Scientist: This site on a DUF4440 domain-containing protein mixes acidic, basic and greasy side chains. How does an antibody Fv suit them all?

Target: MKRRAALLNLALLPLAASAQVRLRSQTMTRLVRRFLDLETALIDALRDRDGAAAGRLLSEDFEQRDAAHPGEPIPRAEWLAAALGQWPGETWLEQMAVHDRGDTMLVSFLARPSAGPARFLVDVWVRAGDGWRLQVRYSSP

Starting Fv, numbered sequentially along each chain: VH: EVQLQQPGPVLVKPGPSVKISCKASGFIFRKNTMHWVKQSHGKSLEWIGLVYPRYGLIYYNQQFKGKATLTVDTSSSTAYMDLNSLTSEDSAVYYCTREKRGKYGFDVWGTGTTVTVSS VL: QIVLTQSPALMAASPGEKVTITCSVSSSISTYDLHWYQQKSETSPKPWIYGTSKLASGVPVRFSGSGSGTSYSLTISSMEAEDAATYYCQQDYDDPLTFGGGTKLEIK

Predicted structure:
């Protein structure tokens, strides 16, 4: 099984016709795009307060571990309740890398809210049938 | 009624460039990955590349890097492909297509634009 | 890159016949990453089967897909005239995304 690290290489593109969006020519592997889609689906489910959709993206044994309390994991039910209870703002996912471990994918990125500092997240996704479920999230801070 | 509308056939001369539009409707443009595909006469389909508007990301098939330039205008829900340095080998039907979120292939295809490069 | 080889390139079937179209993949891929499209003359391709075996919306139940590893197939249990089309397999397991050469299916 190959170990693969996928990196995004940023390059400046000329502004295309308007000032709306500047696209960057980047190396984006199939794995990065796949897990960018999955992470975005989780964010969208939480923003829409769709607990069923968010829960379908989590494994039954999902937990989060934070740098501030490393020995005190946040279990799945507590995590969902807190995440669905928050007022979600716009969140941007940046600098994603995927380490391919076969049936487990280690996905790292910066999660940047519309205001405040970015958080560095490492998400452990495990294959579940024809899809993927988030098993562990590590957050720094 | 999810749709990807492309212009009709174009006839161009060798050398300059052509820009093909793909107008999306019926879905949230920035939440979807847009792809481009070439279909040459009597040949299979070839993947050109993709754009992910939410994050402003582009990825090209290496064989089309330098030939095709992909852009988007999210305010008009429109993807663009610019083909440069046209030769007769660029004569083909060009499709834009949407990848369904996750991993389920291309679920919506544009109407196609036939590009004919005169000799 | 991963090469998809479809067989046969051209075939014909009478109404009611069982049809099987194969897609051979140059290296093993995940069943979740093999898809089929139907294309009729002068029209855009249509999603037909995704993830090897799941029918796209509106696809008749006489269609099925199967396979694993390097060998995949699309099957029509009982051919109908409307099934005459070109069928393409496609993989999105590894970059670049690639398509098979197509199988043109005609009605006898």
């Amino acid at each position: 099984m190959k170990r693969r690290a996928a990196l995004l290489n940023l390059a400046l593109l000329p502004l295309a016709a308007s000032a709306q969006v500047r696209l960057r020519s980047q190396t984006m592997t199939r794995l990065v795009r796949r897990f960018l889609d999955l992470e975005t689906a989780l964010i969208d489910a939480l923003r829409d307060r769709d607990g069923a959709a968010a829960g379908r993206l989590l494994s039954e044994d999902f937990e989060q571990r934070d740098a501030a309390h490393p020995g005190e994991p946040i279990p799945r039910a507590e995590w969902l309740a807190a995440a669905l209870g928050q007022w979600p703002g716009e969140t941007w996912l940046e600098q994603m890398a995927v380490h391919d471990r076969g049936d487990t994918m280690l996905v790292s990125f910066l999660a940047r809210p519309s205001a405040g500092p970015a958080r560095f997240l490492v998400d452990v996704w495990v294959r579940a049938g024809d899809g993927w479920r988030l098993q562990v999230r590590y957050s720094s801070p | 009624e999810v749709q990807l509308q492309q212009p009709g056939p174009v006839l161009v001369k060798p050398g300059p460039s052509v820009k093909i539009s793909c107008k999306a409707s019926g879905f949230i443009f920035r939440k979807n990955t847009m792809h481009w595909v070439k279909q040459s006469h009597g040949k299979s389909l070839e993947w050109i590349g993709l754009v992910y508007p939410r994050y402003g990301l582009i990825y090209y098939n290496q064989q089309f890097k330098g030939k095709a330039t992909l852009t988007v205008d999210t305010s008009s829900s429109t993807a663009y492909m610019d083909l440069n340095s046209l030769t007769s080998e660029d004569s083909a039907v060009y499709y834009c297509t949407r990848e369904k979120r996750g991993k389920y292939g291309f679920d919506v295809w544009g109407t196609g634009t036939t590009v004919t490069v005169s000799s | 890159q991963i090469v998809l080889t479809q067989s046969p390139a051209l075939m014909a079937a009478s109404p009611g016949e069982k049809v099987t179209i194969t897609c051979s993949v140059s290296s093993s891929i995940s069943t979740y990453d093999l898809h089929w499209y139907q294309q009729k003359s002068e029209t855009s391709p249509k999603p037909w089967i995704y993830g090897t075996s799941k029918l796209a919306s509106g696809v008749p139940v006489r269609f099925s897909g199967s396979g694993s590893g390097t060998s995949y197939s699309l099957t029509i249990s009982s051919m109908e005239a409307e099934d005459a089309a070109t069928y393409y397999c496609q993989q999105d397991y590894d970059d670049p995304l690639t398509f098979g050469g197509g199988t043109k299916l005609e009605i006898k």

Colleague: All structures and binding outcomes here are computed, not measured. Each trial is compared with the running best.

Scientist: Heavy-chain E99 forms salt bridges with target R30 and R33 but lies near target D37. What's the predicted outcome of E99W?

Colleague: No meaningful shift. Tryptophan finds no steady contact; relief from repulsion by D37 may offset the lost bridges.

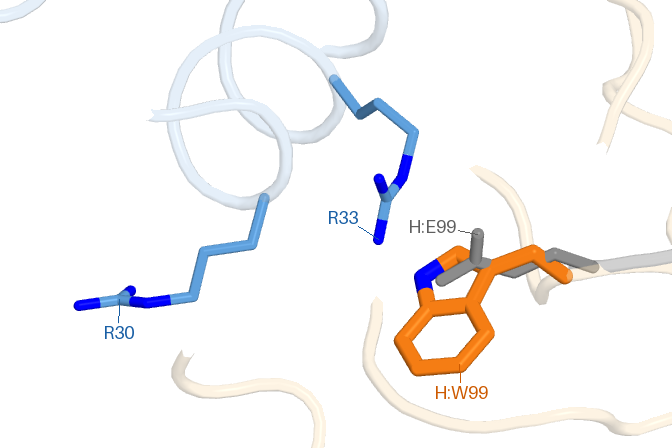
Heavy-chain E99W near target R30 and R33, with the old side chain gray, the new orange and target residues blue. Dashes in these pictures mark polar contacts in a single prediction; the text goes by what most predictions agree on, which may be fewer bonds.

Scientist: Heavy-chain T33 grazes target D37. Suppose T33P is introduced?

Colleague: Probably little change. Proline also just brushes D37, suggesting that this side chain contributes little.

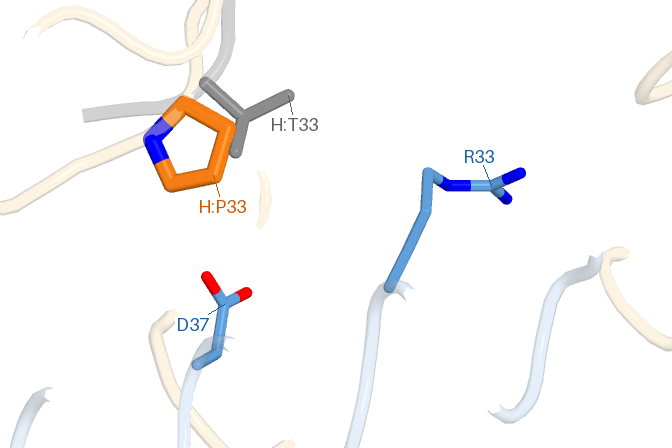
Heavy-chain T33P near target R33 and D37.

Scientist: Heavy-chain L50 rests against target R33. Does L50F tend to improve or spoil binding?

Colleague: It is predicted to spoil it. No reliable pose emerges; perhaps the ring is too bulky here.

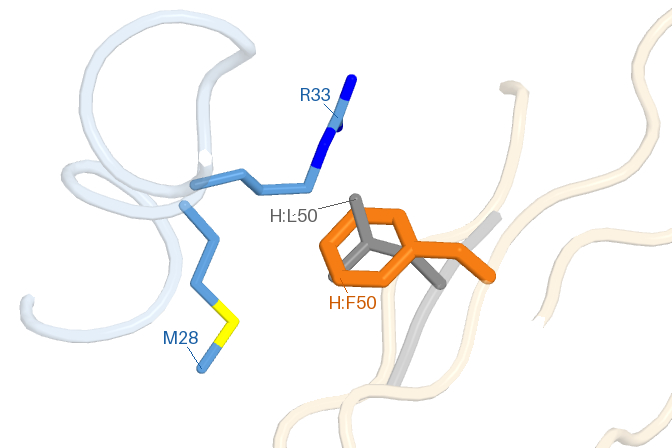
Heavy-chain L50F near target M28 and R33.

Scientist: Heavy-chain Y52 packs against target L36 and hydrogen-bonds to D37. Is Y52D deleterious?

Colleague: Yes, severely in the prediction, leaving the pose uncertain. A negative charge beside D37 is the likely trouble.

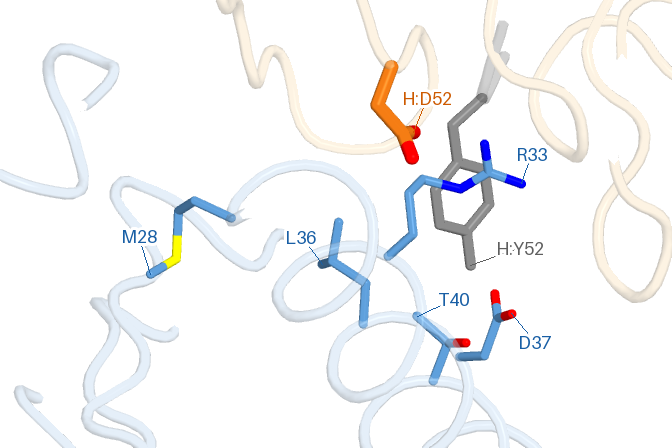
Heavy-chain Y52D near target L36, D37 and T40.

Scientist: Heavy-chain R54 pairs with target D44, touches T40 and hydrogen-bonds to the T91 backbone, though R47 is close. Tighter or looser after R54V?

Colleague: Much looser, as modelled, with no dependable pose. Valine presumably lacks the charge and reach for those partners.

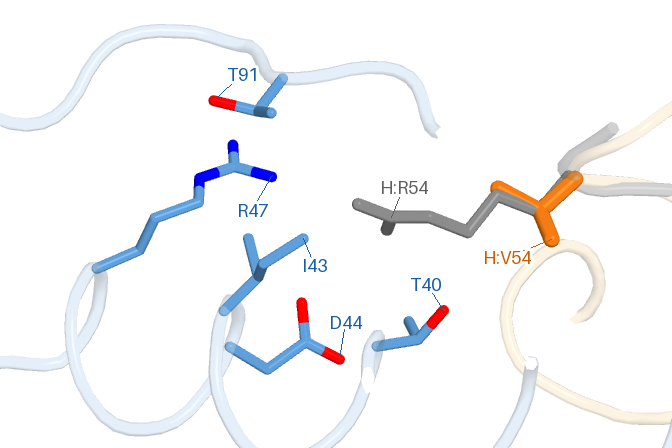
Heavy-chain R54V laid onto the earlier pose, near target T40, D44, R47 and T91.

Scientist: Heavy-chain L57 lies against target Q26 and M28. What's the outcome of L57N?

Colleague: A predicted reduction, and the placement is unsure. A polar amide may substitute poorly for leucine beside methionine.

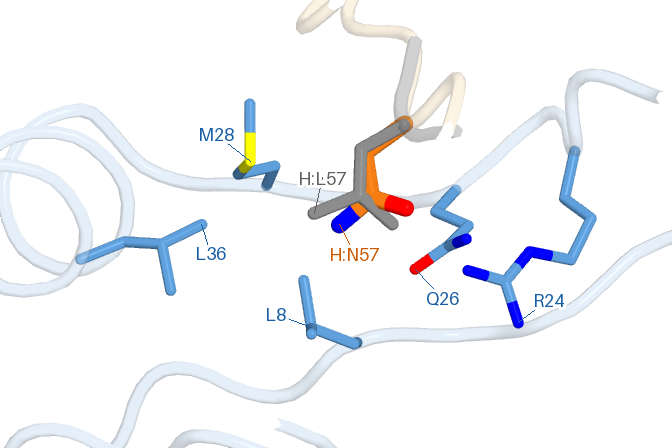
Heavy-chain L57N laid onto the earlier pose, near target Q26 and M28.

Scientist: Light-chain S30 only skims target R127. What would happen with S30Q?

Colleague: Binding would probably weaken. No convincing pose results, and so faint a contact doesn't explain why.

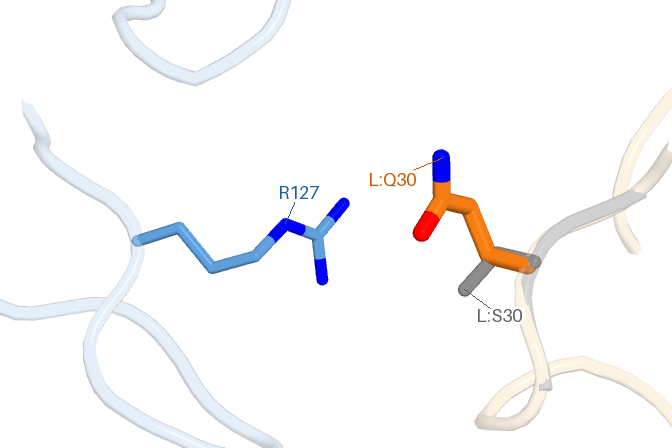
Light-chain S30Q laid onto the earlier pose, near target R127.

Scientist: Heavy-chain K31 makes a salt bridge with target D44. Does K31R help or hurt?

Colleague: It is predicted to help, and joins the running best. Arginine packs against D44 and bridges both D44 and D48, despite nearby target R47. Its broad charged tip likely spans these helix acids better.

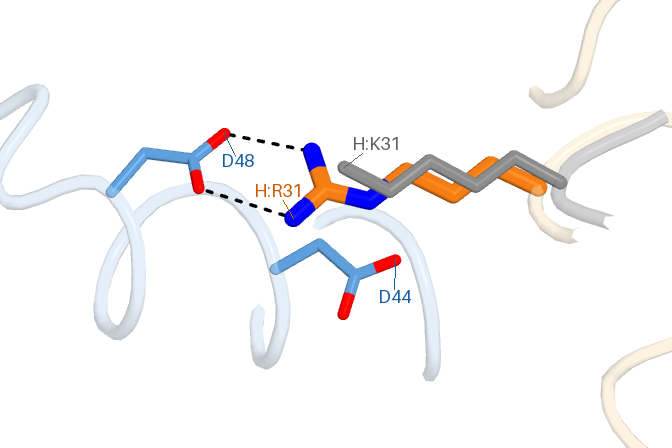
Heavy-chain K31R near target D44 and D48.

Scientist: Heavy-chain K103 has no lasting target contact. Is K103E deleterious?

Colleague: No, it is predicted to be advantageous and is carried forward. Glutamate has no steady partner either, but heavy-chain R101 gains a salt bridge with target D37, and heavy-chain Y52 packs against that acid. The benefit may be indirect, through loop position or overall charge.

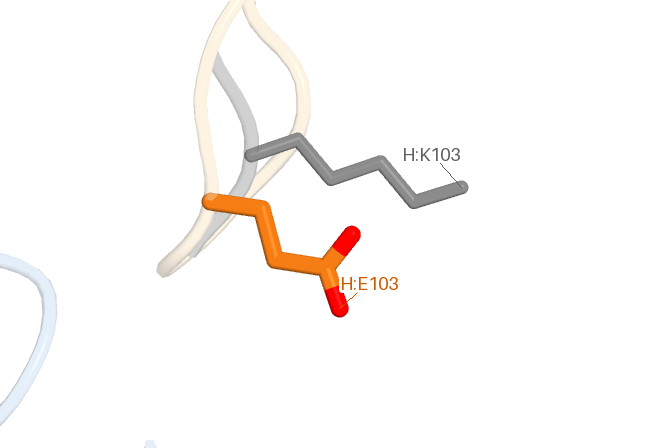
Heavy-chain K103E, with no target residue close enough to draw.

Scientist: Heavy-chain L57 now just brushes target M28 and L36. Tighter or looser after L57F?

Colleague: Looser, by prediction. The ring meets target R22 instead, and light-chain D92 loses a backbone hydrogen bond to target R34. Considering L57N too, both leucine's shape and its greasiness seem to matter.

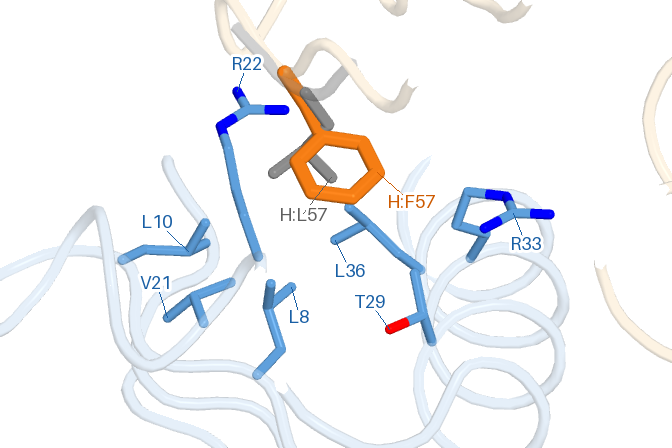
Heavy-chain L57F near target R22 and L36.

Scientist: Heavy-chain R54 now bridges target D44 and E90, still contacting T40 and T91. What comes of R54Y?

Colleague: A predicted reduction. Tyrosine hydrogen-bonds to E90 and the T91 backbone and packs against target W92, but forms no salt bridges. As with valine, the missing positive charge probably costs.

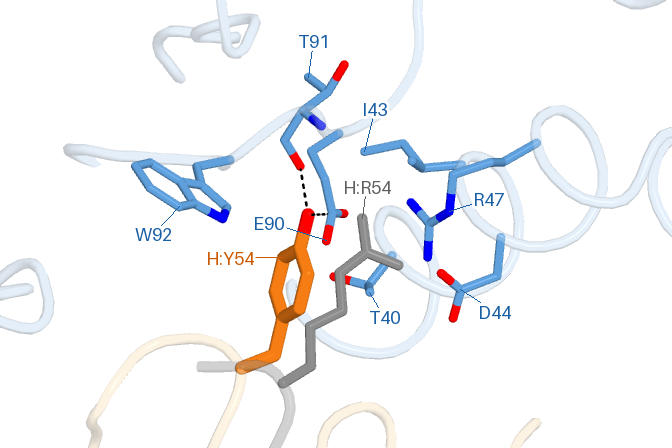
Heavy-chain R54Y near target D44, E90, T91 and W92.

Scientist: Light-chain D92 engages target R30 and R34 through salt bridges and backbone hydrogen bonds. Suppose it becomes D92W?

Colleague: Binding would probably weaken sharply, and no trustworthy pose remains. Replacing a small acid with a large neutral ring likely disrupts the fit against those arginines.

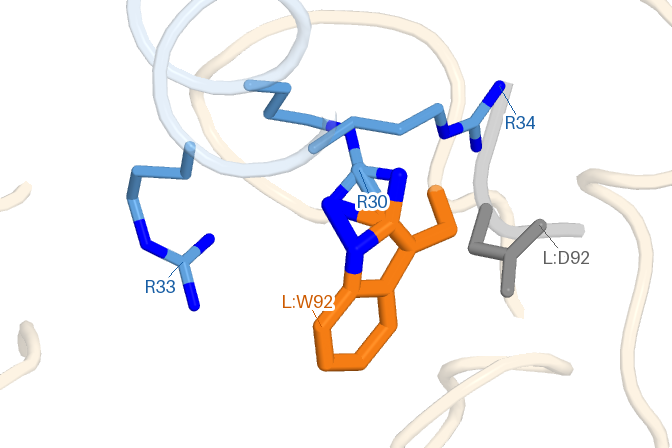
Light-chain D92W near target R30, R33 and R34.

Scientist: Heavy-chain Y104 leans on target R34 and hydrogen-bonds to W132. Does Y104Q improve or spoil binding?

Colleague: It is predicted to improve it, so it enters the running best. Glutamine holds no steady contact, and the pose shifts. Losing the ring may permit better seating, though the contacts don't establish that.

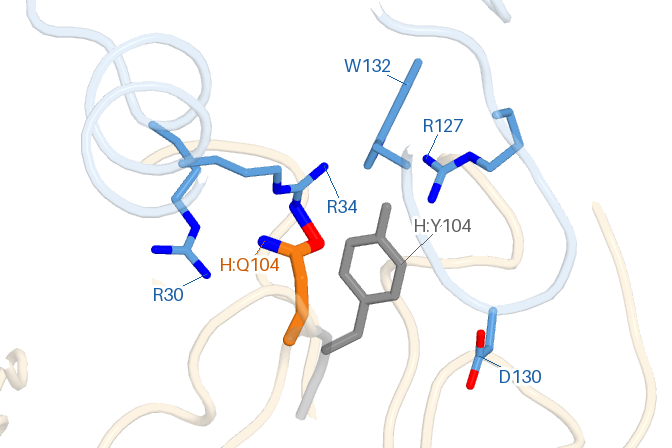
Heavy-chain Y104Q near target R34 and W132.

Scientist: Heavy-chain Y52 now packs against and hydrogen-bonds to target D37. Is Y52N deleterious?

Colleague: No, it is advantageous in the prediction, and is kept. Asparagine barely reaches target L36, and the pose moves again. Heavy-chain Y55, heavy-chain R101 and light-chain Y93 gain hydrogen bonds to target L93, T40 and Q26 respectively, while heavy-chain R54 releases target E90 and T91, and Y55 loses its bond to T40. Aspartate's charge, rather than its size, probably explains Y52D, although that trial had a different background.

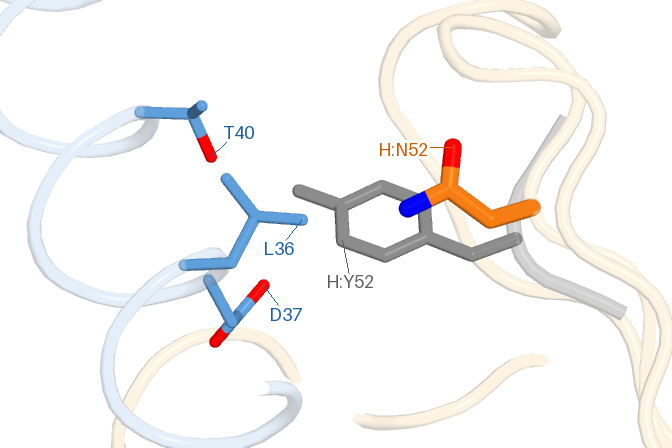
Heavy-chain Y52N near target L36, D37 and T40.

Scientist: Light-chain S30 now grazes target L23 and R127. Tighter or looser after S30N?

Colleague: Neither, really, as computed, so serine stays. Asparagine has no stable contact. The pose shifts, and gains such as light-chain D92 bridging target R30 may balance losses such as light-chain Y32 leaving target G129.

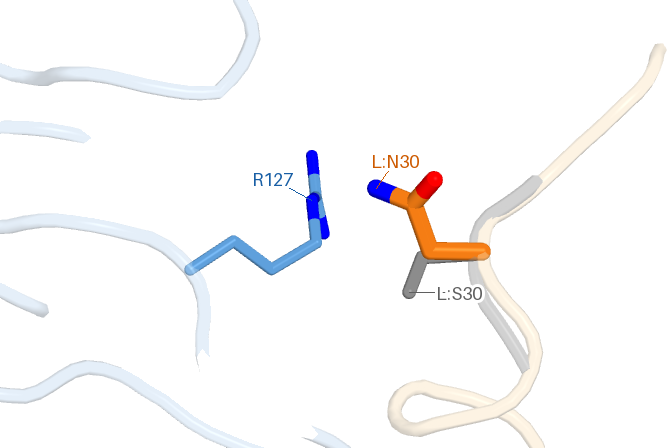
Light-chain S30N near target R127, with the old binder laid onto the new pose.

Scientist: Heavy-chain Y55 packs against target L36, T40 and W92 and hydrogen-bonds to the L93 backbone. What's the outcome of Y55F?

Colleague: A predicted reduction. Phenylalanine touches target L23, L36, T40 and L93, and heavy-chain E103 gains a salt bridge with target R34. That apparently cannot repay losing the hydroxyl's hydrogen bond and the W92 contact.

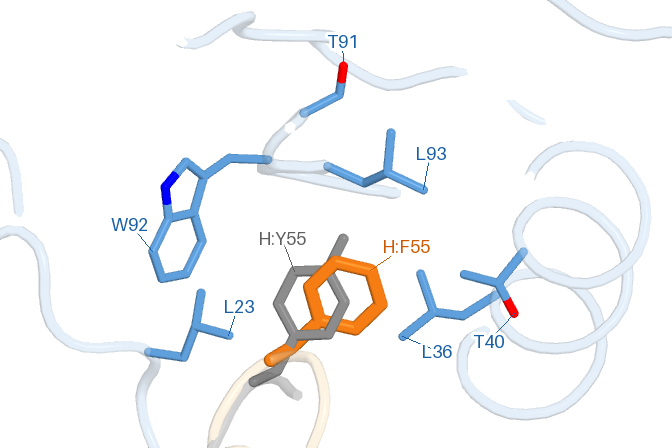
Heavy-chain Y55F near target L36, T40, W92 and L93.

Scientist: Which design is best overall?

Colleague: The one with heavy-chain K31R+Y52N+K103E+Y104Q, predicted to bind far better than the start, with a confidently modelled interface.

Final Fv: VH: EVQLQQPGPVLVKPGPSVKISCKASGFIFRRNTMHWVKQSHGKSLEWIGLVNPRYGLIYYNQQFKGKATLTVDTSSSTAYMDLNSLTSEDSAVYYCTREKRGEQGFDVWGTGTTVTVSS VL: QIVLTQSPALMAASPGEKVTITCSVSSSISTYDLHWYQQKSETSPKPWIYGTSKLASGVPVRFSGSGSGTSYSLTISSMEAEDAATYYCQQDYDDPLTFGGGTKLEIK

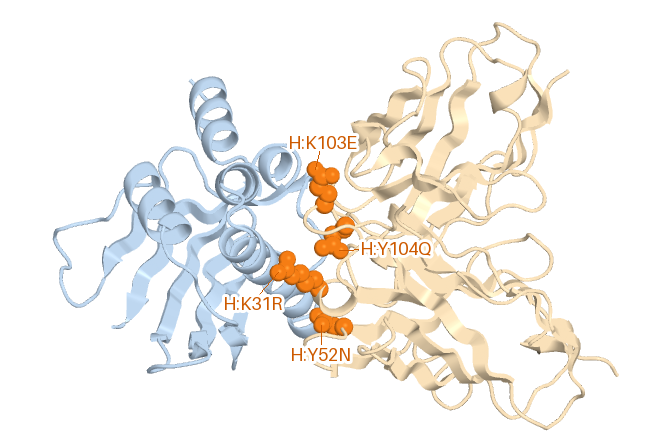
The final complex, with the target pale blue, the binder pale orange and changed side chains as orange spheres.

Scientist: What does this target want from a binder?

Colleague: The predictions favor arginines at heavy-chain 31, 54 and 101, facing the helix acids D37, D44 and D48, and a tyrosine at heavy-chain 55 that both packs and reaches the target's backbone. On the basic side, light-chain D33 and D95 pair with target R34 and R33, while light-chain D92 holds target R30 through a backbone hydrogen bond. Light-chain Y93 and D94 grip the target's R24 to T27 loop, and light-chain Y32 covers its R127 to D130 turn, though these positions are untested.

They also favor leucine at heavy-chain 50 and 57, neutral amides at heavy-chain 52 and 104, and glutamate over lysine at heavy-chain 103. They argue against an acid at heavy-chain 52, losing the charge at heavy-chain 54, glutamine at light-chain 30, and bulky rings at heavy-chain 50 and 57 or light-chain 92.